Designing a minibinder against cytochrome b562

A methionine marks the site: it sits on a helix of cytochrome b562 from Marinomonas, where the first and third helices of an 81-residue starting binder both reach it. All structures and binding outcomes here come from a model, and none has been measured.

Target sequence, possibly a single domain: MYKRLFIGALATFAISTNVMAHGACEARPLHDDMVGIQKKLKAMSGSLKSGDNEQAAINVEQVITLFKNAREQTPYLFVEKKLSGDELAKEMAEYQSVIDDTIVVFTSLETALENNDSAKIKSLMGQIGKQKHIGHSNFKADC

Starting binder: EEEEEERRREERELNEIAEILDIFLDAFENGDEETEEYAEEAFKAALRLAENSKNPAVRELAAAIIALFRLYFLYRRLNPR

Here is the predicted structure of the unmutated complex.
Amino acid sequence: MYKRLFIGALATFAISTNVMAHGACEARPLHDDMVGIQKKLKAMSGSLKSGDNEQAAINVEQVITLFKNAREQTPYLFVEKKLSGDELAKEMAEYQSVIDDTIVVFTSLETALENNDSAKIKSLMGQIGKQKHIGHSNFKADC
Amino acid sequence: EEEEEERRREERELNEIAEILDIFLDAFENGDEETEEYAEEAFKAALRLAENSKNPAVRELAAAIIALFRLYFLYRRLNPR
Repeated sequence: MYKRLFIGALATFAISTNVMAHGACEARPLHDDMVGIQKKLKAMSGSLKSGDNEQAAINVEQVITLFKNAREQTPYLFVEKKLSGDELAKEMAEYQSVIDDTIVVFTSLETALENNDSAKIKSLMGQIGKQKHIGHSNFKADC
Repeated sequence: EEEEEERRREERELNEIAEILDIFLDAFENGDEETEEYAEEAFKAALRLAENSKNPAVRELAAAIIALFRLYFLYRRLNPR
């Protein structure tokens, strides 16, 4: 199921909207993957702040799956510039290298979260959940 | 022996990690000028934690956030708005 798409289906794919290369800005599968990644990262952040390292590790695994999906997509700029041949291969390799590095790092993060299930974990995560963050205060001002 | 001091250091570093991640997620969602200035400073802070923290969990979290920033900067360059 997935690769297709999505208004109301997080089935890891593409919804049967018939949006093809008809307006490259309107249907960009990599953009949809990045939206899904952002949502899972927000879930991961919430799990860390609530002190639920087990759930955070599950969220990390979910994000890794989405990184693997994004790895297989062609960025919109490459399509817009009509890259081909050696130049496309070079740009795709750079794109995939950044994603591959990210996957390696998130795999290590999952392991680290699984190793921190002691009383130390509960203390640290509980502390984070109680504090206001600078970003929260700075960004909610209506002035 | 020094478990209490190490624990306090770990707590401070994890609080900083949580702040850095919040700044990243705000930048990823909104991308306004103020958020990007904070994102640049947050990225620098994550680099320092990844290099200097003695806590392996902090280093792994910082490294993950650094990877997220690199992917985000690449994504924005490849998908300009």

That methionine is the target's Met34. Every mutation is in the binder, and each design is built on and compared with the current lead, initially the starting binder.

Design 1. On the binder's helix 1, Ala18 rests on target Ile128 and Glu19 on target His133 and Ile134. On helix 3, Leu71 meets target Met34, Phe67 and Val98, and Leu78 meets target Pro75, Leu77, Phe78 and Tyr95. What follows from Ala18 to Lys, Glu19 to Lys, Leu71 to Phe and Leu78 to Arg? Prediction: The design scores far below the start. The binder shifts, Lys18 lies against target Lys49, Lys19 finds no steady partner, and Arg78 keeps only target Leu77. Phe71 still reaches target Met34 and Phe67. Charge repulsion and lost nonpolar packing may both contribute.

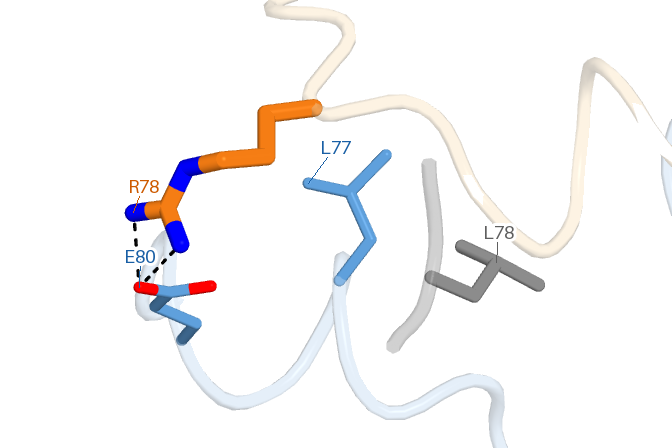
Leu78 to Arg near target Leu77 and Glu80, with the old binder overlaid on the new pose, the old side chain gray, the new one orange and target residues blue. Here and below, any dashes link polar atoms that lie close in one sampled model; the description keeps to bonds found in a majority of the models.

Design 2. Binder Glu19 touches target His133 and Ile134, Phe28 target Met34 and Gln38, and Glu60 target Ser108 and Leu109, while Ala57 has no steady partner. How does the binder fare with Glu19 to Asp, Phe28 to Glu, Ala57 to Glu and Glu60 to Ala? Prediction: It is predicted to bind better and becomes the current lead. In a shifted pose, Asp19 forms a salt bridge with target Lys49, and Glu57 hydrogen-bonds to target Asn53 and rests on Leu113. Ala60 retains target Leu109, while Glu28 only grazes target Gln38. The new polar pairings plausibly help, though no mutation is isolated.

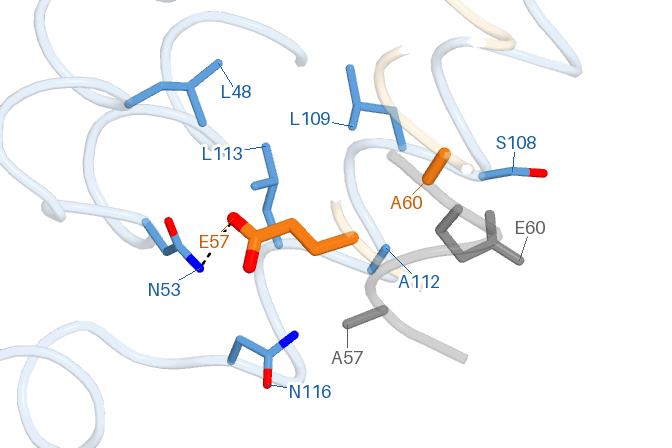
Glu60 to Ala and Ala57 to Glu, with target Asn53, Ser108, Leu109 and Leu113.

Design 3. On helix 1, Leu14 now lacks a steady partner, and Asp22 hydrogen-bonds to target Ser45 and pairs with Lys49. What do Leu14 to Ile and Asp22 to Glu bring? Prediction: The pair scores above the current lead and is carried forward. Ile14 reaches target Leu48, and the longer Glu22 keeps both polar links while also packing against target Ser45. Either added contact could explain the gain.

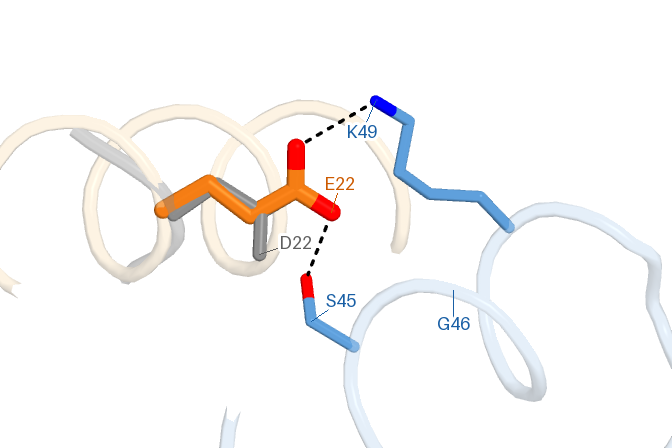
Asp22 to Glu beside target Ser45 and Lys49, with the old binder overlaid on the new pose.

Design 4. Binder Asn15 brushes target Lys49, and Leu21 brushes target Leu41 and Met44. Leu61 sits against target Leu48 and Leu109, and Leu71 against target Phe67, Val98, Ile99 and Thr102. What comes of Asn15 to Glu, Leu21 to Tyr, Leu61 to Tyr and Leu71 to Lys? Prediction: Together they are predicted to destabilize the complex greatly, and the model cannot place the binder reliably. Burying a lysine among nonpolar residues is one possible cause, and crowding by the tyrosines another.

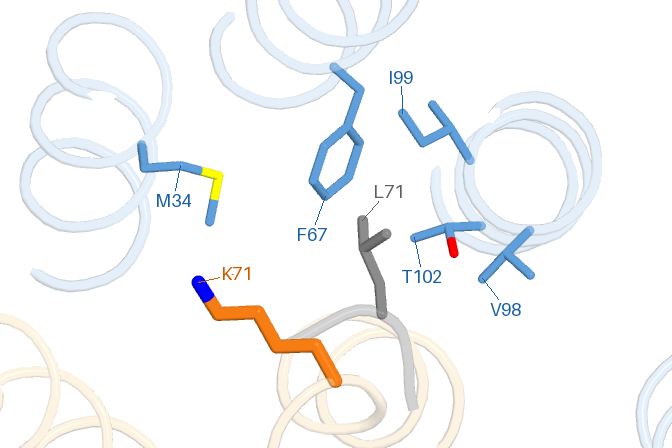
Leu71 to Lys, overlaid on the earlier design's pose, among target Phe67, Val98, Ile99 and Thr102.

Design 5. Binder Leu25 covers target Gln38, Leu41 and Lys42, and Leu68 covers target Leu41 and Phe106. Leu61 lies on target Leu48 and Leu109, and Leu78 on the patch around target Phe78. What is the effect of Leu25 to Asp, Leu61 to Lys, Leu68 to Val and Leu78 to Val? Prediction: Binding is predicted to be far worse, with no dependable pose. Trading leucines for charged or shorter side chains probably weakens the nonpolar interface.

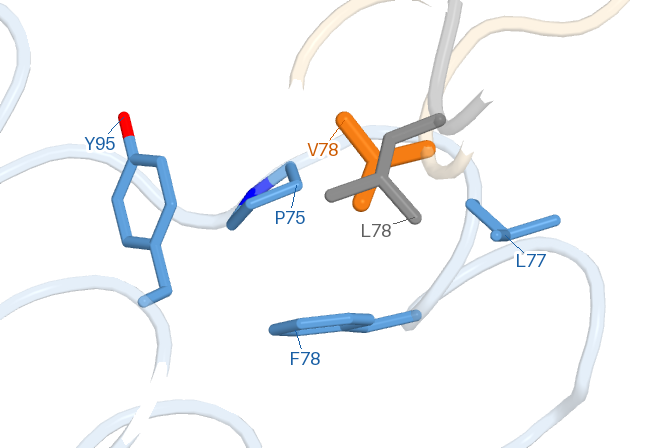
Leu78 to Val, with target Pro75, Leu77, Phe78 and Tyr95.

Design 6. Binder Glu28 skims target Gln38, while Glu57 hydrogen-bonds to target Asn53 and leans on Leu113. Where do Glu28 to Thr and Glu57 to Asn leave the design? Prediction: It scores below the current lead. The binder moves and Thr28 gains a hydrogen bond to target Gln38, but Asn57 keeps only target Leu113. The shorter side chain may be unable to reach target Asn53.

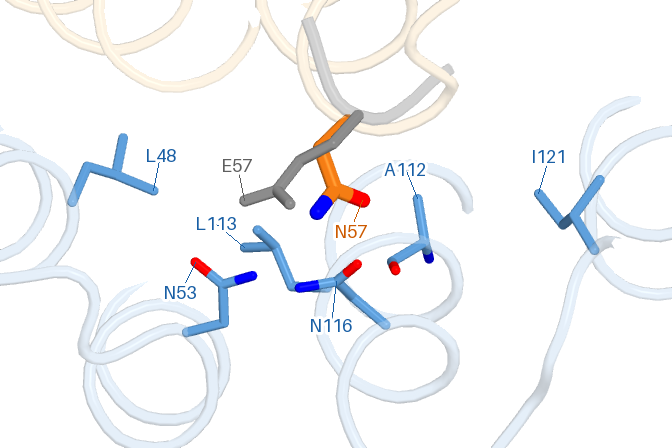
Glu57 to Asn near target Asn53, Leu113 and Asn116.

Design 7. Leu21 on helix 1 makes only glancing contact with target Leu41 and Met44. What happens with Leu21 to Met alone? Prediction: The mutation is predicted to destabilize the complex severely. Met21 just reaches target Ser45, and in the shifted pose binder Ala18 and Glu22 both lose their hydrogen bonds to that serine. Leucine may help seat the helix despite touching little itself.

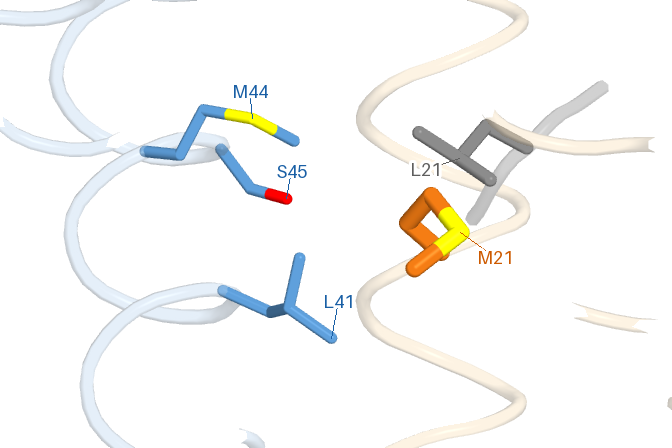
Leu21 to Met, with target Leu41, Met44 and Ser45.

Design 8. Arg70 on helix 3 has no steady target contact in the current lead. How does Arg70 to Met compare? Prediction: It scores far lower. Met70 has no steady partner either, so the contacts do not explain the result.

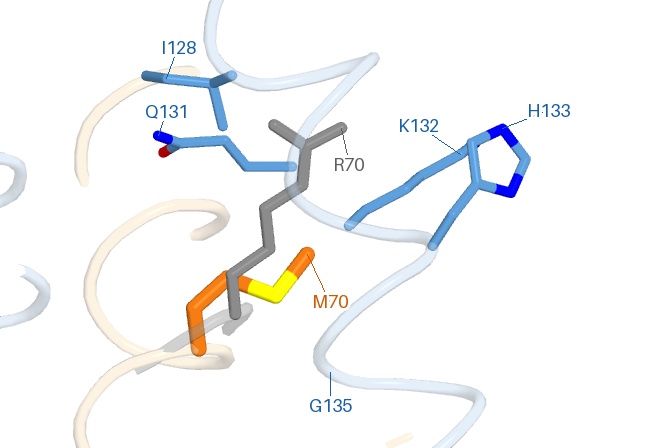
Arg70 to Met, with target Ile128, Gln131, Lys132 and His133.

Design 9. Binder Leu25 touches target Gln38, Leu41 and Lys42, and Glu57 target Asn53 and Leu113. Leu61 meets target Leu48 and Leu109, and Ala64 target Phe106 and Leu109. What results from Leu25 to Val, Glu57 to Tyr, Leu61 to Phe and Ala64 to Leu? Prediction: This design is predicted to bind much worse, and its position on the target is uncertain. The added bulk along helix 3 may keep that helix from settling against the target.

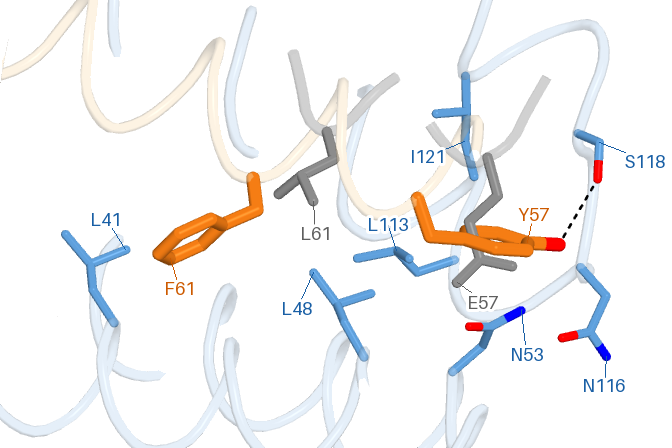
Glu57 to Tyr and Leu61 to Phe, with target Leu48, Asn53 and Leu113.

Design 10. Binder Glu57 combines a hydrogen bond to target Asn53 with packing on Leu113. What does Glu57 to Ile do by itself? Prediction: The design falls below the current lead in score. Ile57 packs against target Ala112, Leu113 and Asn116 but cannot form the hydrogen bond. As the pose shifts, binder Ala64 leaves target Leu109 and binder Leu71 leaves target Ile99. Design 6 shows the same losses, suggesting that glutamate helps position helix 3.

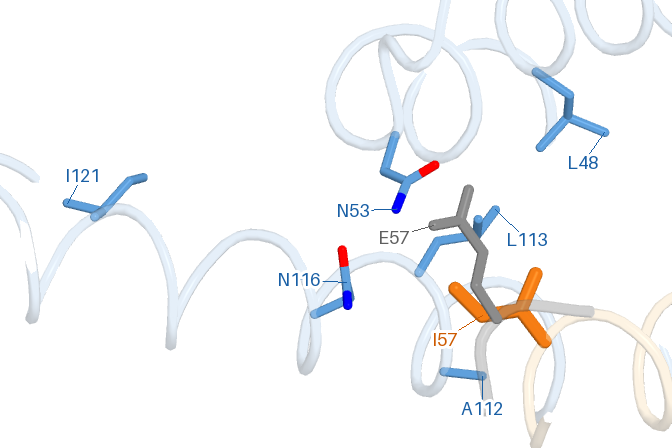
Glu57 to Ile near target Asn53, Ala112, Leu113 and Asn116.

Design 11. Binder Arg70 has no steady partner, while Leu71 nestles among target Phe67, Val98, Ile99 and Thr102. What about Arg70 to Val with Leu71 to Ser? Prediction: A large destabilization is predicted. The binder shifts, Val70 grazes target Val98, and Ser71 retains target Phe67 and hydrogen-bonds to Thr102. Serine probably underfills this nonpolar pocket, but Design 8 shows that replacing Arg70 can be costly by itself.

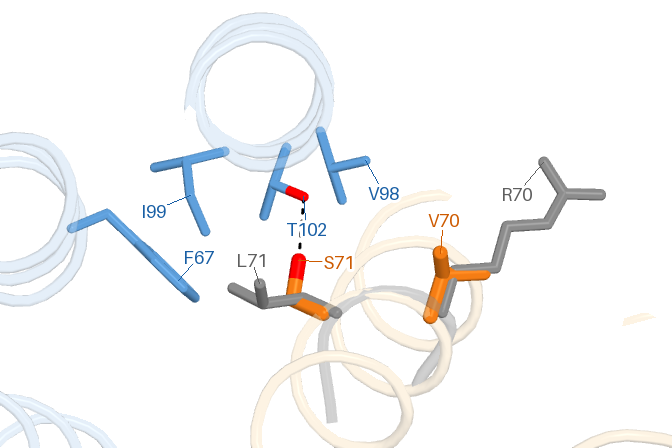
Leu71 to Ser and Arg70 to Val by target Phe67, Val98, Ile99 and Thr102, with the old binder overlaid on the new pose.

Design 12. Ala64 on helix 3 faces target Phe106 and Leu109. What is the outcome of Ala64 to Gln? Prediction: The binder is predicted to bind far worse. In an altered pose, Gln64 touches target Gln55 and bonds to the backbone of target Ala56, while binder Ala18 loses target Ser45 and Lys49. The original space seems too tight for a larger side chain, which also fits Design 9.

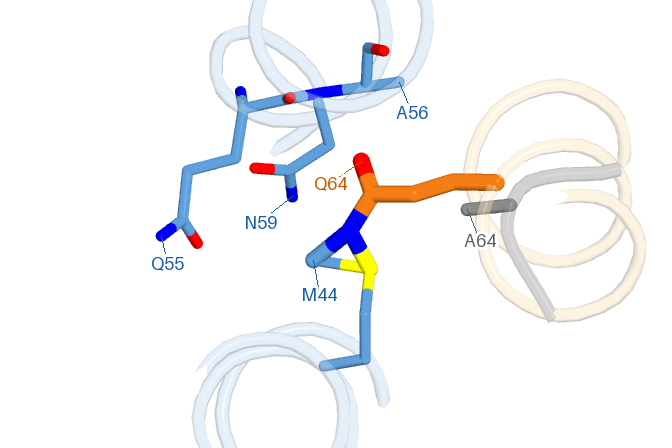
Ala64 to Gln near target Gln55 and Ala56, with the old binder overlaid on the new pose.

Design 13. Binder Glu57 engages target Asn53 and Leu113, Leu61 target Leu48 and Leu109, and Leu74 target Tyr95 and Val98, while Arg77 brushes target Leu77. How do Glu57 to Asp, Leu61 to Ser, Leu74 to Tyr and Arg77 to Lys fare? Prediction: They score far below the current lead. The pose changes, Tyr74 adds target Ile134, and Lys77 still only brushes target Leu77. Asp57 merely skims target Asn116 and Ser61 has no steady partner, so this end of helix 3 probably loses its hold.

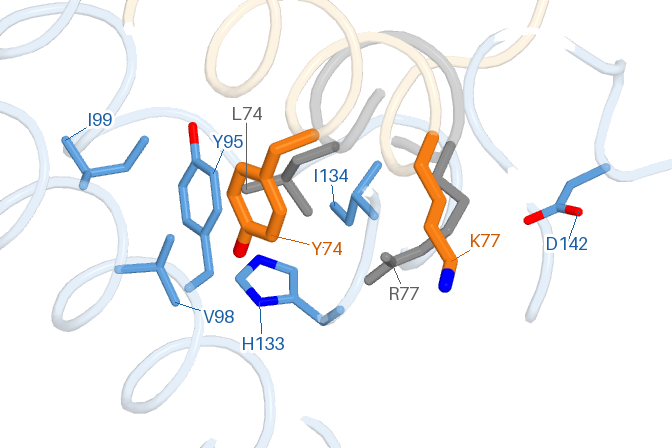
Leu74 to Tyr and Arg77 to Lys, with target Tyr95, Val98 and Ile134 and the old binder overlaid on the new pose.

Design 14. Leu68 on helix 3 lies against target Leu41 and Phe106. What follows from Leu68 to Ile? Prediction: The swap is predicted to destabilize the complex greatly. Ile68 keeps both partners and adds target Phe67, but the binder shifts: its Ala64 loses target Leu109, and its Leu71 loses target Ile99 and Thr102. Branching next to the backbone, shared by the valine of Design 5, may fit poorly here.

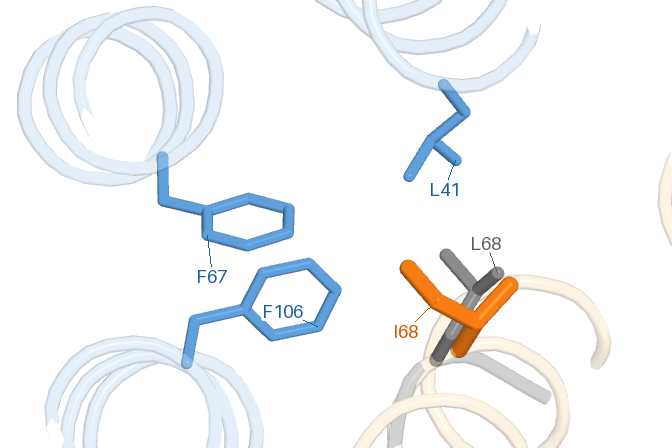
Leu68 to Ile among target Leu41, Phe67 and Phe106, with the old binder overlaid on the new pose.

Design 15. Binder Ala18 sits against target Ser45 and Lys49, its backbone hydrogen-bonded to the serine, and Glu28 skims target Gln38. What do Ala18 to Leu and Glu28 to Gln yield? Prediction: Much worse binding is predicted. Gln28 still skims target Gln38, whereas Leu18 meets target Leu48 and Lys49 but loses Ser45. The salt bridge from binder Glu29 to target Lys42 also breaks. Extra bulk at position 18 may push helix 1 out of place.

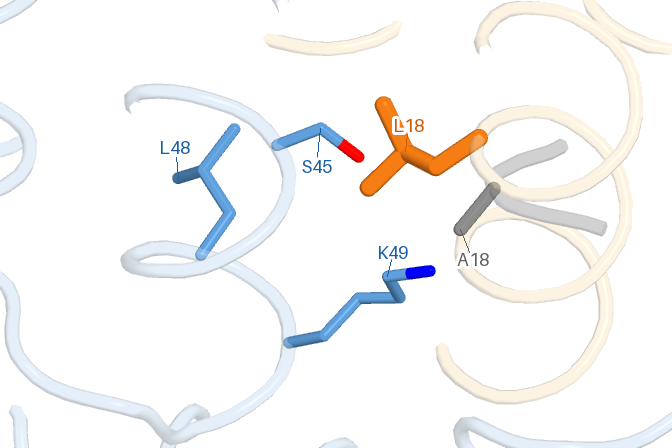
Ala18 to Leu near target Ser45, Leu48 and Lys49, with the old binder overlaid on the new pose.

Design 16. Binder Leu68 rests on target Leu41 and Phe106. How does Leu68 to Tyr compare? Prediction: It is predicted to stabilize the complex and becomes the current lead. Tyr68 keeps both partners, adds target Ile37 and hydrogen-bonds to target Gln38. A ring tipped with a hydroxyl appears to suit this nonpolar patch and its polar rim, outweighing the packing lost nearby as the pose shifts.

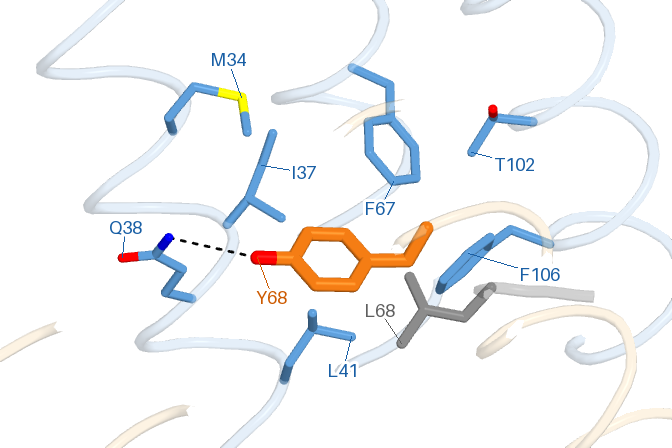
Leu68 to Tyr, with target Ile37, Gln38, Leu41 and Phe106.

Design 17. Binder Glu11 has no steady partner, Glu22 links to target Ser45 and Lys49, Tyr68 spans target Ile37, Gln38, Leu41 and Phe106, and Arg77 brushes target Leu77. What comes of Glu11 to Asp, Glu22 to Arg, Tyr68 to Glu and Arg77 to Asn? Prediction: The design scores far below the current lead. In the shifted pose, Asp11 and Arg22 lack steady partners, Asn77 makes only faint contact, and Glu68 retains just target Leu41 and Phe106. Reversing a charge beside target Lys49 and placing an acid on nonpolar surface are both likely costs.

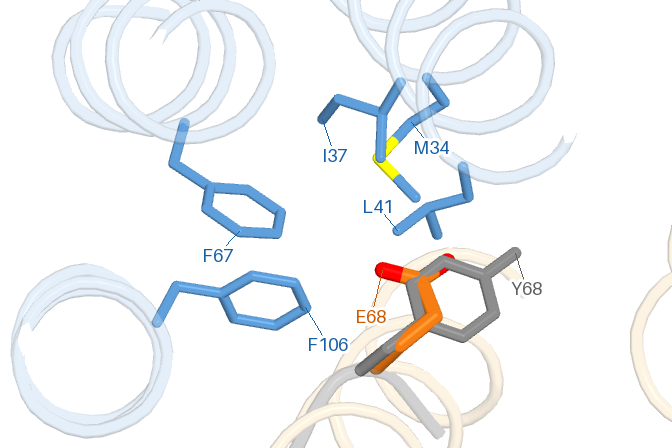
Tyr68 to Glu near target Ile37, Leu41 and Phe106, with the old binder overlaid on the new pose.

Design 18. On helix 3, Leu61 touches target Leu48 and Leu109, and Tyr75 touches target Leu30 and Met34. What is the effect of Leu61 to Ile with Tyr75 to Trp? Prediction: The design scores about level with the current lead, which is retained. Trp75 adds target Ile37, Phe67 and a hydrogen bond to Tyr95. However, Ile61 loses target Leu109, and the shift costs binder Glu57 a hydrogen bond to target Asn116. Gains and losses may cancel.

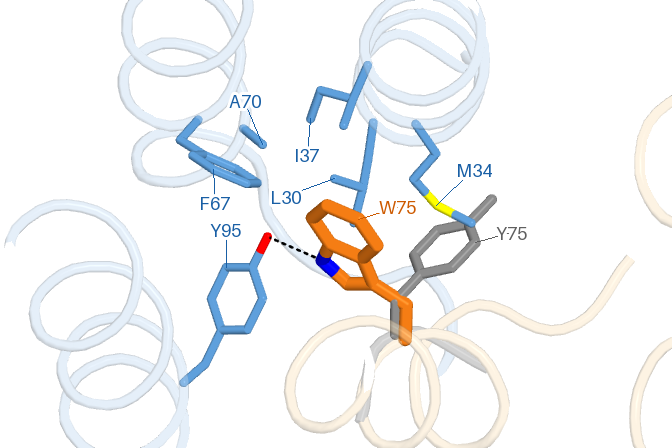
Tyr75 to Trp among target Leu30, Met34, Ile37, Phe67 and Tyr95, with the old binder overlaid on the new pose.

The best overall is Design 16, which also carries the mutations of Designs 2 and 3. It scores far above the start, and the model is confident of its interface.

Final binder: EEEEEERRREEREINEIADILEIFLDAEENGDEETEEYAEEAFKAALRLAENSKNPEVRALAAAIIAYFRLYFLYRRLNPR

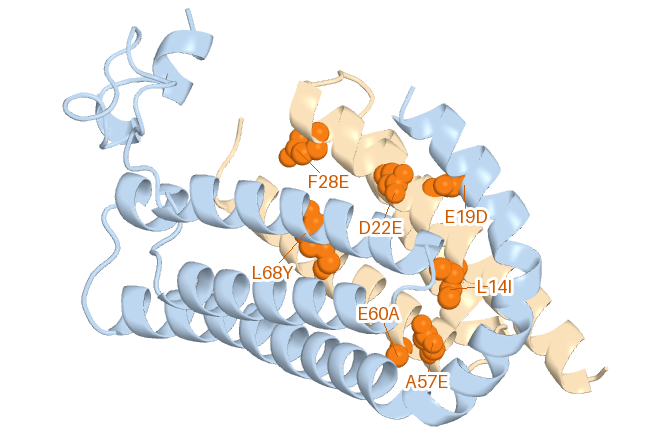
The final complex, with the target pale blue, the binder pale orange and side chains that differ from the start as orange spheres.

For this target, the predictions favor a largely nonpolar face on the binder's helix 3. Small alanines at 60 and 64 fit against target Leu109, and leucines at 61, 71, 74 and 78 cover the surface from target Leu48 to Phe78. Tyrosine at 68 joins packing to a hydrogen bond with target Gln38, an aromatic at 75 covers target Leu30 and Met34, and glutamate at 57 reaches target Asn53 and Asn116.

On helix 1, they favor acids at 19 and 22 for target Lys49 and at 26 and 29 for target Lys42, with a small Ala18 beside target Ser45 and nonpolar packing from Ile14 and Leu25. They argue against bulk at 18 or 64, isoleucine at 57 or 68, and methionine in place of Leu21 or Arg70. Positive charges facing the target's lysines and polar or charged replacements for the interface leucines also look unfavorable, though that evidence comes from combined mutations.